# Fitting a minibinder to a CheW-like domain

The surface covered by the binder combines strands, loops and short helical turns, including a proline-rich stretch. It belongs to a CheW-like domain-containing protein from unclassified Nitrospinota.

Target sequence: MNLIVFLLENARYSLDVKNVEEIIPLPYITPLANLPSFIRGIINLRGAAVPVVDLRKRIGLKSKSDELNDTVIIVNFHDTITGLIVDRVLYVIDVYEDQFIPPPEMLNGIDVKYMYAAVQVDKQLTVVLNLDNILTLKEREELLGLDVCHADIG

Starting binder, a helical protein of 84 residues: RSLREKVRAKFSEEEIEELRDLYIETIEEAGETGNLGLAAFILFLLAYFLDKDELREFISEQSEFAREFYEENLEDLEKFYARN

This is the structural model for those sequences.
Amino acid sequence: MNLIVFLLENARYSLDVKNVEEIIPLPYITPLANLPSFIRGIINLRGAAVPVVDLRKRIGLKSKSDELNDTVIIVNFHDTITGLIVDRVLYVIDVYEDQFIPPPEMLNGIDVKYMYAAVQVDKQLTVVLNLDNILTLKEREELLGLDVCHADIG
Amino acid sequence: RSLREKVRAKFSEEEIEELRDLYIETIEEAGETGNLGLAAFILFLLAYFLDKDELREFISEQSEFAREFYEENLEDLEKFYARN
Repeated sequence: MNLIVFLLENARYSLDVKNVEEIIPLPYITPLANLPSFIRGIINLRGAAVPVVDLRKRIGLKSKSDELNDTVIIVNFHDTITGLIVDRVLYVIDVYEDQFIPPPEMLNGIDVKYMYAAVQVDKQLTVVLNLDNILTLKEREELLGLDVCHADIG
Repeated sequence: RSLREKVRAKFSEEEIEELRDLYIETIEEAGETGNLGLAAFILFLLAYFLDKDELREFISEQSEFAREFYEENLEDLEKFYARN
């Protein structure tokens, strides 16, 4: 299994590469009204309107100014194309199932629900994010509705 | 065999000692940045490797933040140990 490793606020997080379509520098974001605060707006990806999530805000981290090197990870998850804004992409690692430390079954707090497992490689810890809890079914349906409205306009 | 025993069996004692040091450092860094969700997650990962007496002893040797954070989560840790 391959994980893409990235930074949020000095901690390492990761996602399964199978859900990643591409990685781009943070482009201009068109703001939209009446969206949850963790949705920054939309970007133009080769003519398609793609909503972007401020991953720091989504997982409950302290407010932080945008940085010059912010990056967008474009993910495709359950037929929904979404951008995830992260501080910086670091590298890709190849991991085996026996390296996963599963979350304790008793943790159901809102701040920990985004975490799928931990992996330790070469004395570095990374947290594998749970995309199902970062983009819920209801939120994905709302994001698809935005694409439909944008297509009607343009 | 419990999930805790299965997870612990994947690691040698030497690896567990290295993990303890990495995890406590991560807890303290998460506390400095206000990432208390990560700090809690990692604290409960320690509970996979250390029983409640071992965890208490290990934490007692750490920073004031780590000791205070452990105390704030002690009730939930005891529930975790009772079920695992």

All structures and effects here are computed predictions, and none has been confirmed by experiment. Each variant is built on, and compared with, the incumbent, the best design so far. Mutations are always in the binder.

## Helices 3 and 5

Problem: The starting design has no reliable pose, so its contacts are unknown. What does F41->L in helix 3 do?

Solution: Predicted affinity is about unchanged, and F41 stays. The leucine lies against target P104, L107 and M115, but exchanging these hydrophobic side chains brings no evident advantage.

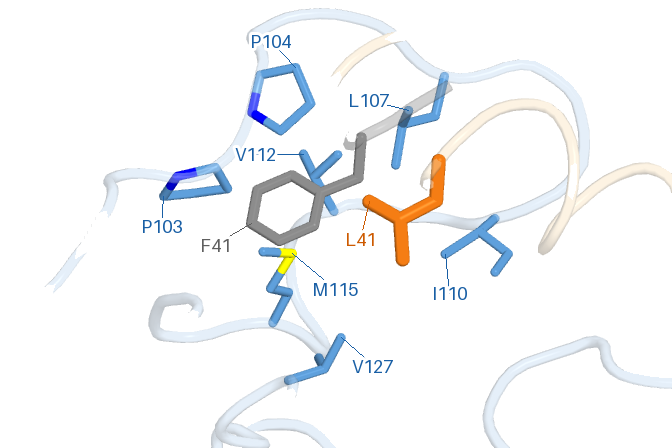
F41->L near target P104, L107 and M115, with the old side chain gray, the new one orange and target residues blue. Throughout, dashed lines are the polar contacts of just the one model drawn; the text follows the consensus of the predictions, so the two can differ.

Problem: Neighboring A40 also has no dependable placement. How does A40->K fare?

Solution: The variant is more likely to bind, by the model, and becomes the incumbent. The lysine only grazes target N108, too little contact to explain the gain.

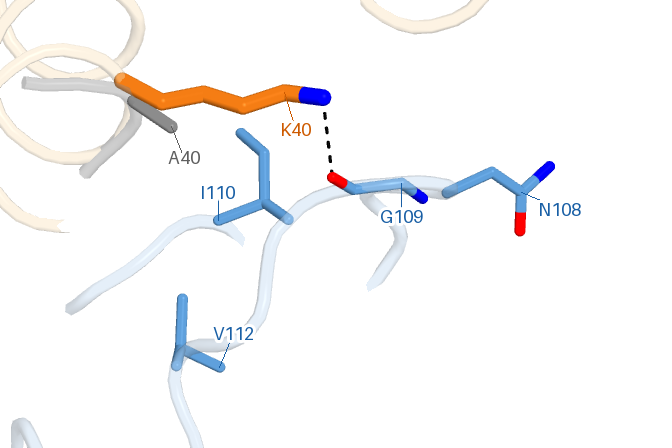
A40->K with target N108, G109, I110 and V112.

Problem: D76 in helix 5 makes no consistent contact with the target. What follows from D76->L?

Solution: The modelled interface improves, and the leucine is kept. It rests on target M106 and L107, greasy side chains that probably suit it better than a carboxylate. Elsewhere, binder K40 gains a salt bridge to target D111 and binder Y23 replaces L22 against target Q120, while binder L38 loses target M115.

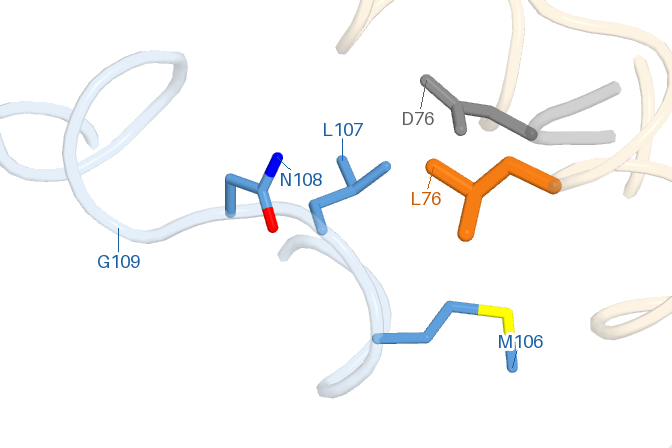
D76->L with target M106 and L107.

## Helices 1 and 2

Problem: L19 in helix 2 leans on target Q120. What happens with L19->R?

Solution: Predicted affinity increases, and R19 is carried forward. Arginine keeps the contact, while binder L22 returns to Q120 and Y23 leaves it. A long chain with a polar tip may suit this glutamine better than a purely nonpolar one.

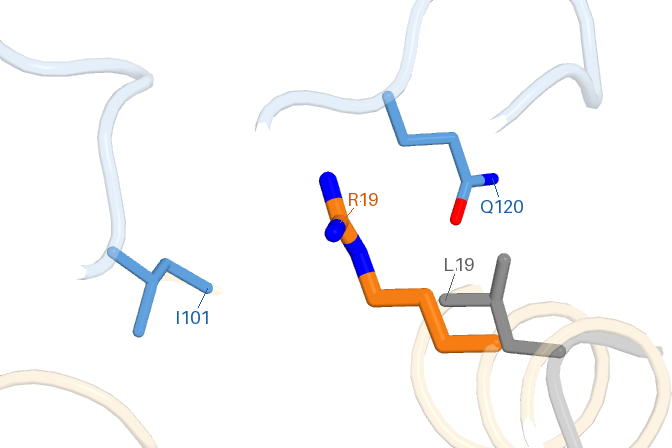
L19->R with target I101 and Q120.

Problem: L3 in helix 1 has no lasting contact with the target. Does L3->E matter?

Solution: This is a better predicted binder and the new incumbent. The glutamate touches target P104 and hydrogen-bonds to the backbone of E105, which a leucine side chain cannot do. That apparently outweighs the loss of binder K10's hydrogen bond to the target D98 backbone.

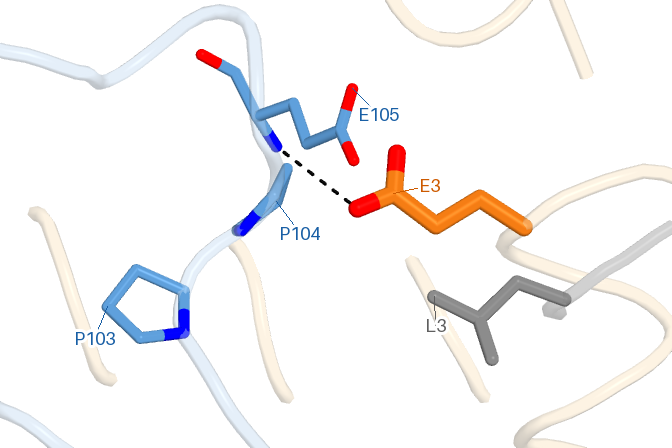
L3->E with target P103, P104 and E105.

Problem: R19 lies along target Q120. What is the effect of R19->N?

Solution: The mutation is predicted to impair binding, so arginine stays. Asparagine and binder Y23 both hydrogen-bond to Q120, and binder K10 regains the target D98 backbone, but binder F49 loses target I101. Added hydrogen bonds may not repay lost packing.

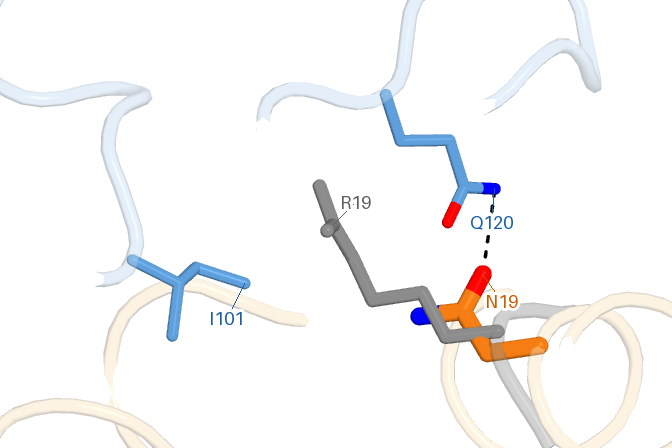
R19->N with target I101 and Q120.

Problem: T33 in helix 2 touches target E9. How does T33->V compare?

Solution: The modelled interface is about as good, and the incumbent stands. The similarly shaped valine touches target E9 and N10, suggesting that the threonine hydroxyl contributes little.

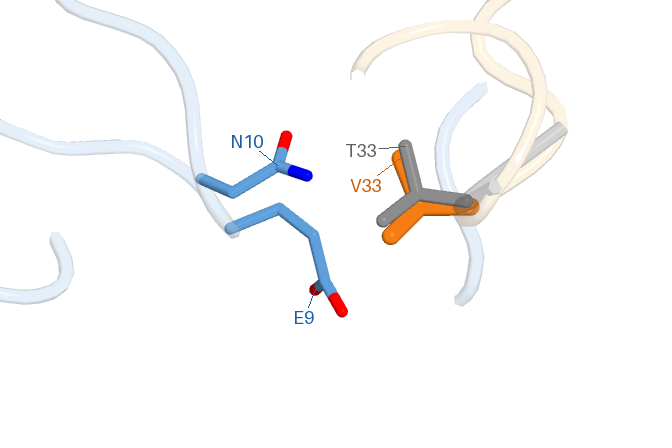
T33->V with target E9 and N10.

Problem: R20, also in helix 2, has no regular partner on the target. What about R20->K?

Solution: Predicted affinity holds level, and R20 remains. Lysine preserves the charge and likewise finds no partner. Binder T33 gains contact with target N10, while binder E29 loses a backbone hydrogen bond to it.

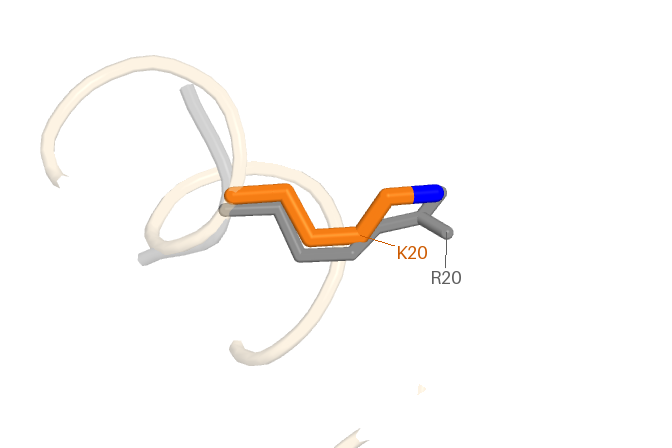
R20->K, with no target residue close enough to be drawn.

## Around the proline-rich stretch

Problem: Binder F11, in a loop, and L45, in helix 3, touch target I101. Binder F41 meets target P102, P103, M115, A117, A118 and V127, and binder L76 covers target M106 and L107. What does F11->V/F41->H/L45->M/L76->E do?

Solution: The variant is far less likely to bind, by the model, and is discarded. It has no trustworthy pose. Placing polar histidine and charged glutamate against nonpolar surfaces is a plausible cause, but no single mutation can be blamed.

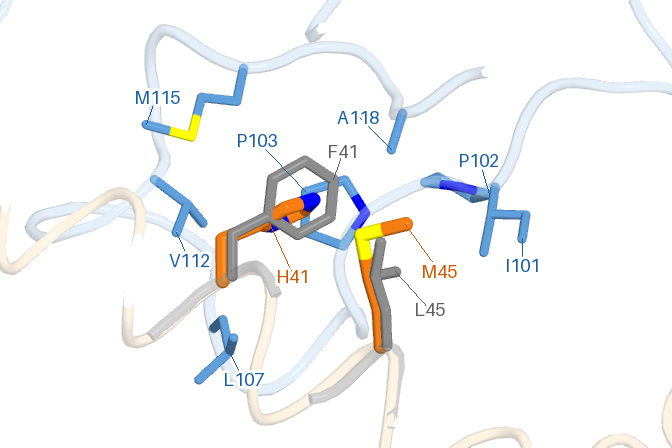
F41->H/L45->M laid onto the incumbent's pose, with target I101, P102, P103, M115 and A118.

Problem: K79 in helix 5 only brushes target M106. What comes of K79->G?

Solution: Predicted binding scarcely changes, and K79 stays. Glycine is just as marginal against M106, so the lysine side chain probably adds little. Binder E3 gains packing against target E105, while binder L76 loses target L107.

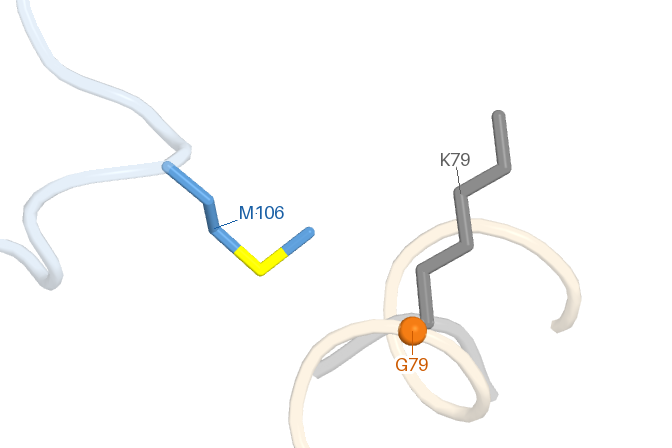
K79->G with target M106.

Problem: Binder L22 sits against target Q120, K123 and L125, and binder F44 against target P104 and L107. Binder K79 skims target M106, while binder F80 covers it and P104. How does L22->A/F44->Y/K79->Q/F80->Y fare?

Solution: The modelled interface deteriorates sharply, and the incumbent is retained. Alanine hardly reaches Q120 and K123 and misses L125, while the other replacements keep their partners. Binder V7 loses target I101, and binder L76 loses target L107. Lost bulk or hydroxyls on a nonpolar surface could be responsible, but the variant cannot separate them.

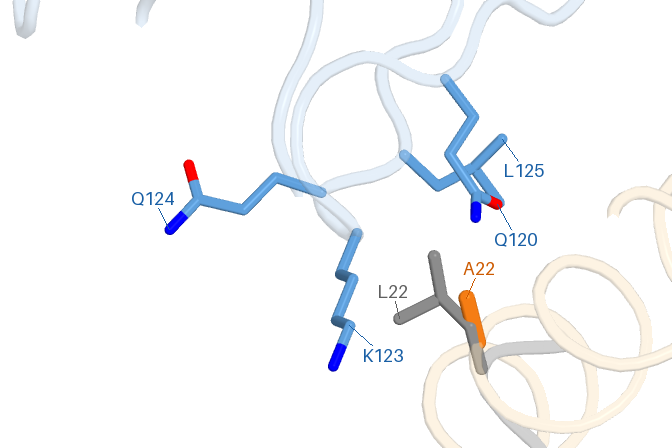
L22->A with target Q120, K123, Q124 and L125.

Problem: F44 in helix 3 rests on target P104 and L107. What does F44->L do alone?

Solution: Predicted affinity decreases steeply, so F44 stays. Leucine still touches both and adds target M106, but binder T26 loses target L125 and binder E29 its backbone hydrogen bond to target N10. A flat ring may fit the proline better and help seat the whole binder.

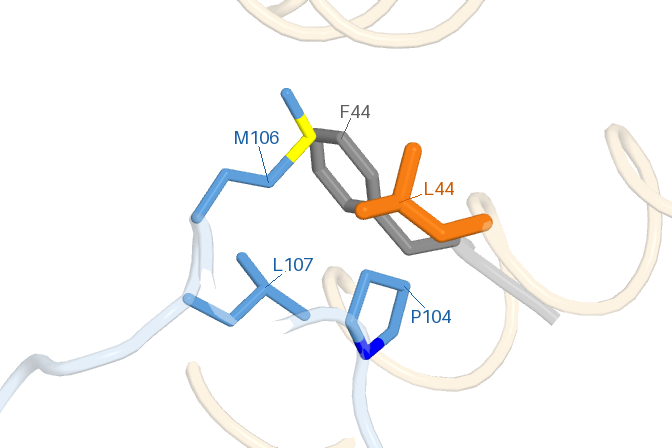
F44->L with target P104, M106 and L107.

Problem: K40 lies against target L107 and D111, forming a salt bridge with the latter. What results from K40->A?

Solution: This is a poorer predicted binder, and lysine is kept. Alanine touches target I110 instead, and the salt bridge is gone. Binder E3 also loses its hydrogen bond to target E105, and binder L76 loses L107. Both comparisons with alanine favor lysine, probably for its reach and charge.

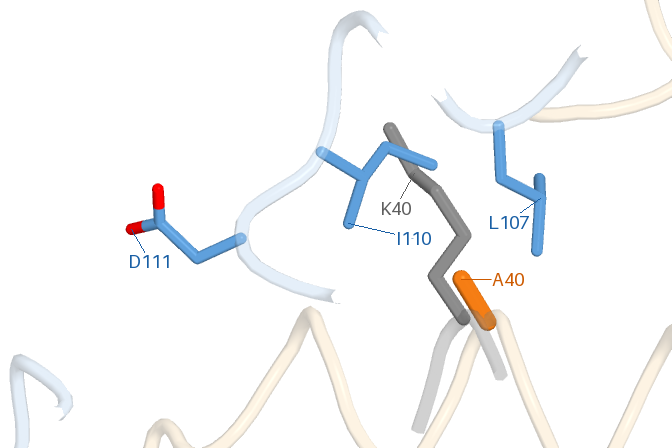
K40->A with target L107, I110 and D111.

Problem: Binder F11 and helix 3's F49 touch target I101, binder K40 pairs with target D111, and binder L76 meets target M106 and L107. What follows from F11->I/K40->N/F49->G/L76->Q?

Solution: The combination is predicted to impair binding severely and is dropped. Isoleucine keeps I101, but glycine has no stable contact, asparagine forms no salt bridge, and glutamine retains only M106. These losses may add up, though their shares are unknown.

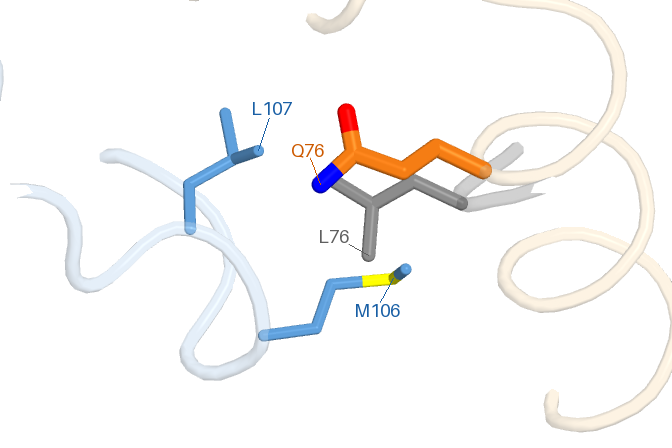
L76->Q with target M106 and L107.

## The strands and neighboring loops

Problem: L38 in helix 3 lightly touches target A11, Y13, M115 and V127. How does L38->M compare?

Solution: The variant is about as likely to bind, by the model, and L38 remains. Methionine settles against Y13 and V127, perhaps offset by binder E29 losing its hydrogen bond to target N10 and binder L76 leaving target L107.

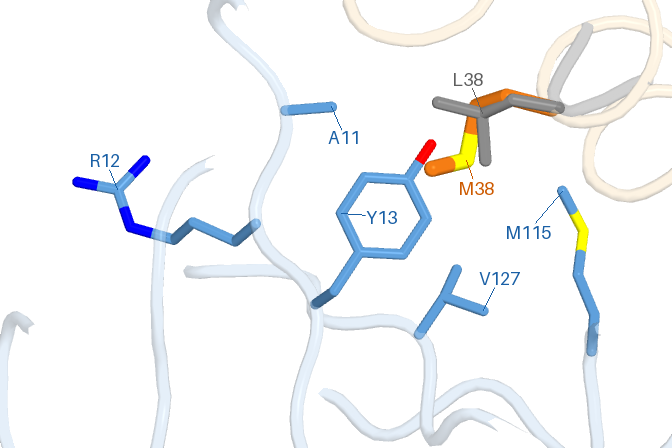
L38->M with target A11, Y13, M115 and V127.

Problem: Binder R20 has no steady partner, binder Y23 (helix 2) and I42 (helix 3) touch target L125, and binder T33 touches target E9. What does R20->K/Y23->M/T33->V/I42->M do?

Solution: The modelled interface improves, and all four mutations are kept. Lysine remains unpaired, valine meets target N10, and the methionines only graze L125 and its surroundings. Binder E18 gains a hydrogen bond to target Q120 and binder F11 reaches target Q99, while binder T26 and K40 lose target L125 and L107, respectively. R20->K and T33->V were neutral alone, so the methionines or the combination may help the binder reseat.

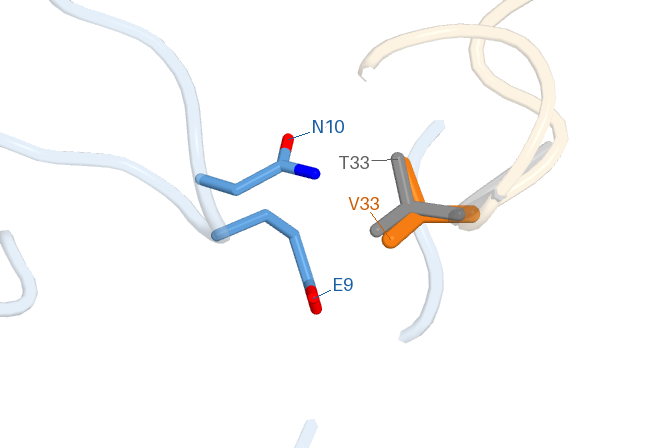
T33->V with target E9 and N10.

## What the target wants

This last variant is the best overall, with a confidently modelled interface and far better predicted binding than the start.

Final sequence: RSEREKVRAKFSEEEIEERKDLMIETIEEAGEVGNLGLAKFMLFLLAYFLDKDELREFISEQSEFAREFYEENLELLEKFYARN

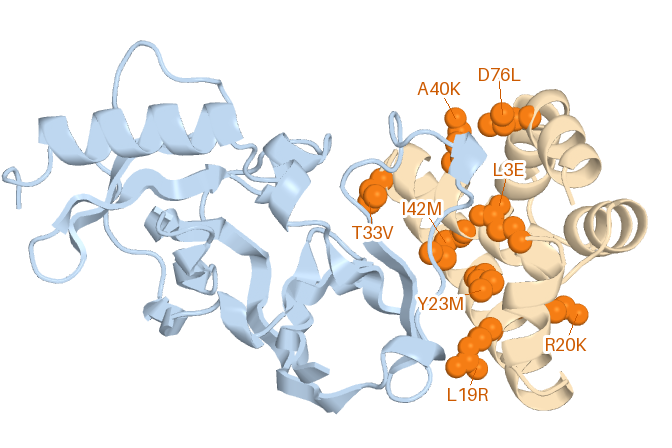
The final complex, target pale blue and binder pale orange, with side chains that differ from the start as orange spheres.

The predictions favor hydrophobic cover over the target's I101 to L107 stretch. Binder V7, F11, L45, Y48 and F49 surround target I101, binder F41 spans the prolines and strands, and binder L76 and F80 cover target M106. Single mutations support phenylalanine at binder position 44 and leucine at 76. Evidence for the others is less direct.

Around this core, the model prefers long polar side chains: binder E3 for the target E105 backbone, binder R19 for target Q99 and Q120, and binder K40 for target D111. Binder positions 20, 33, 38 and 79 tolerate the substitutions tried.

The predictions argue against the smaller residues tried at binder positions 19, 40 and 44, and against combinations that shrink hydrophobic contact residues or make them polar.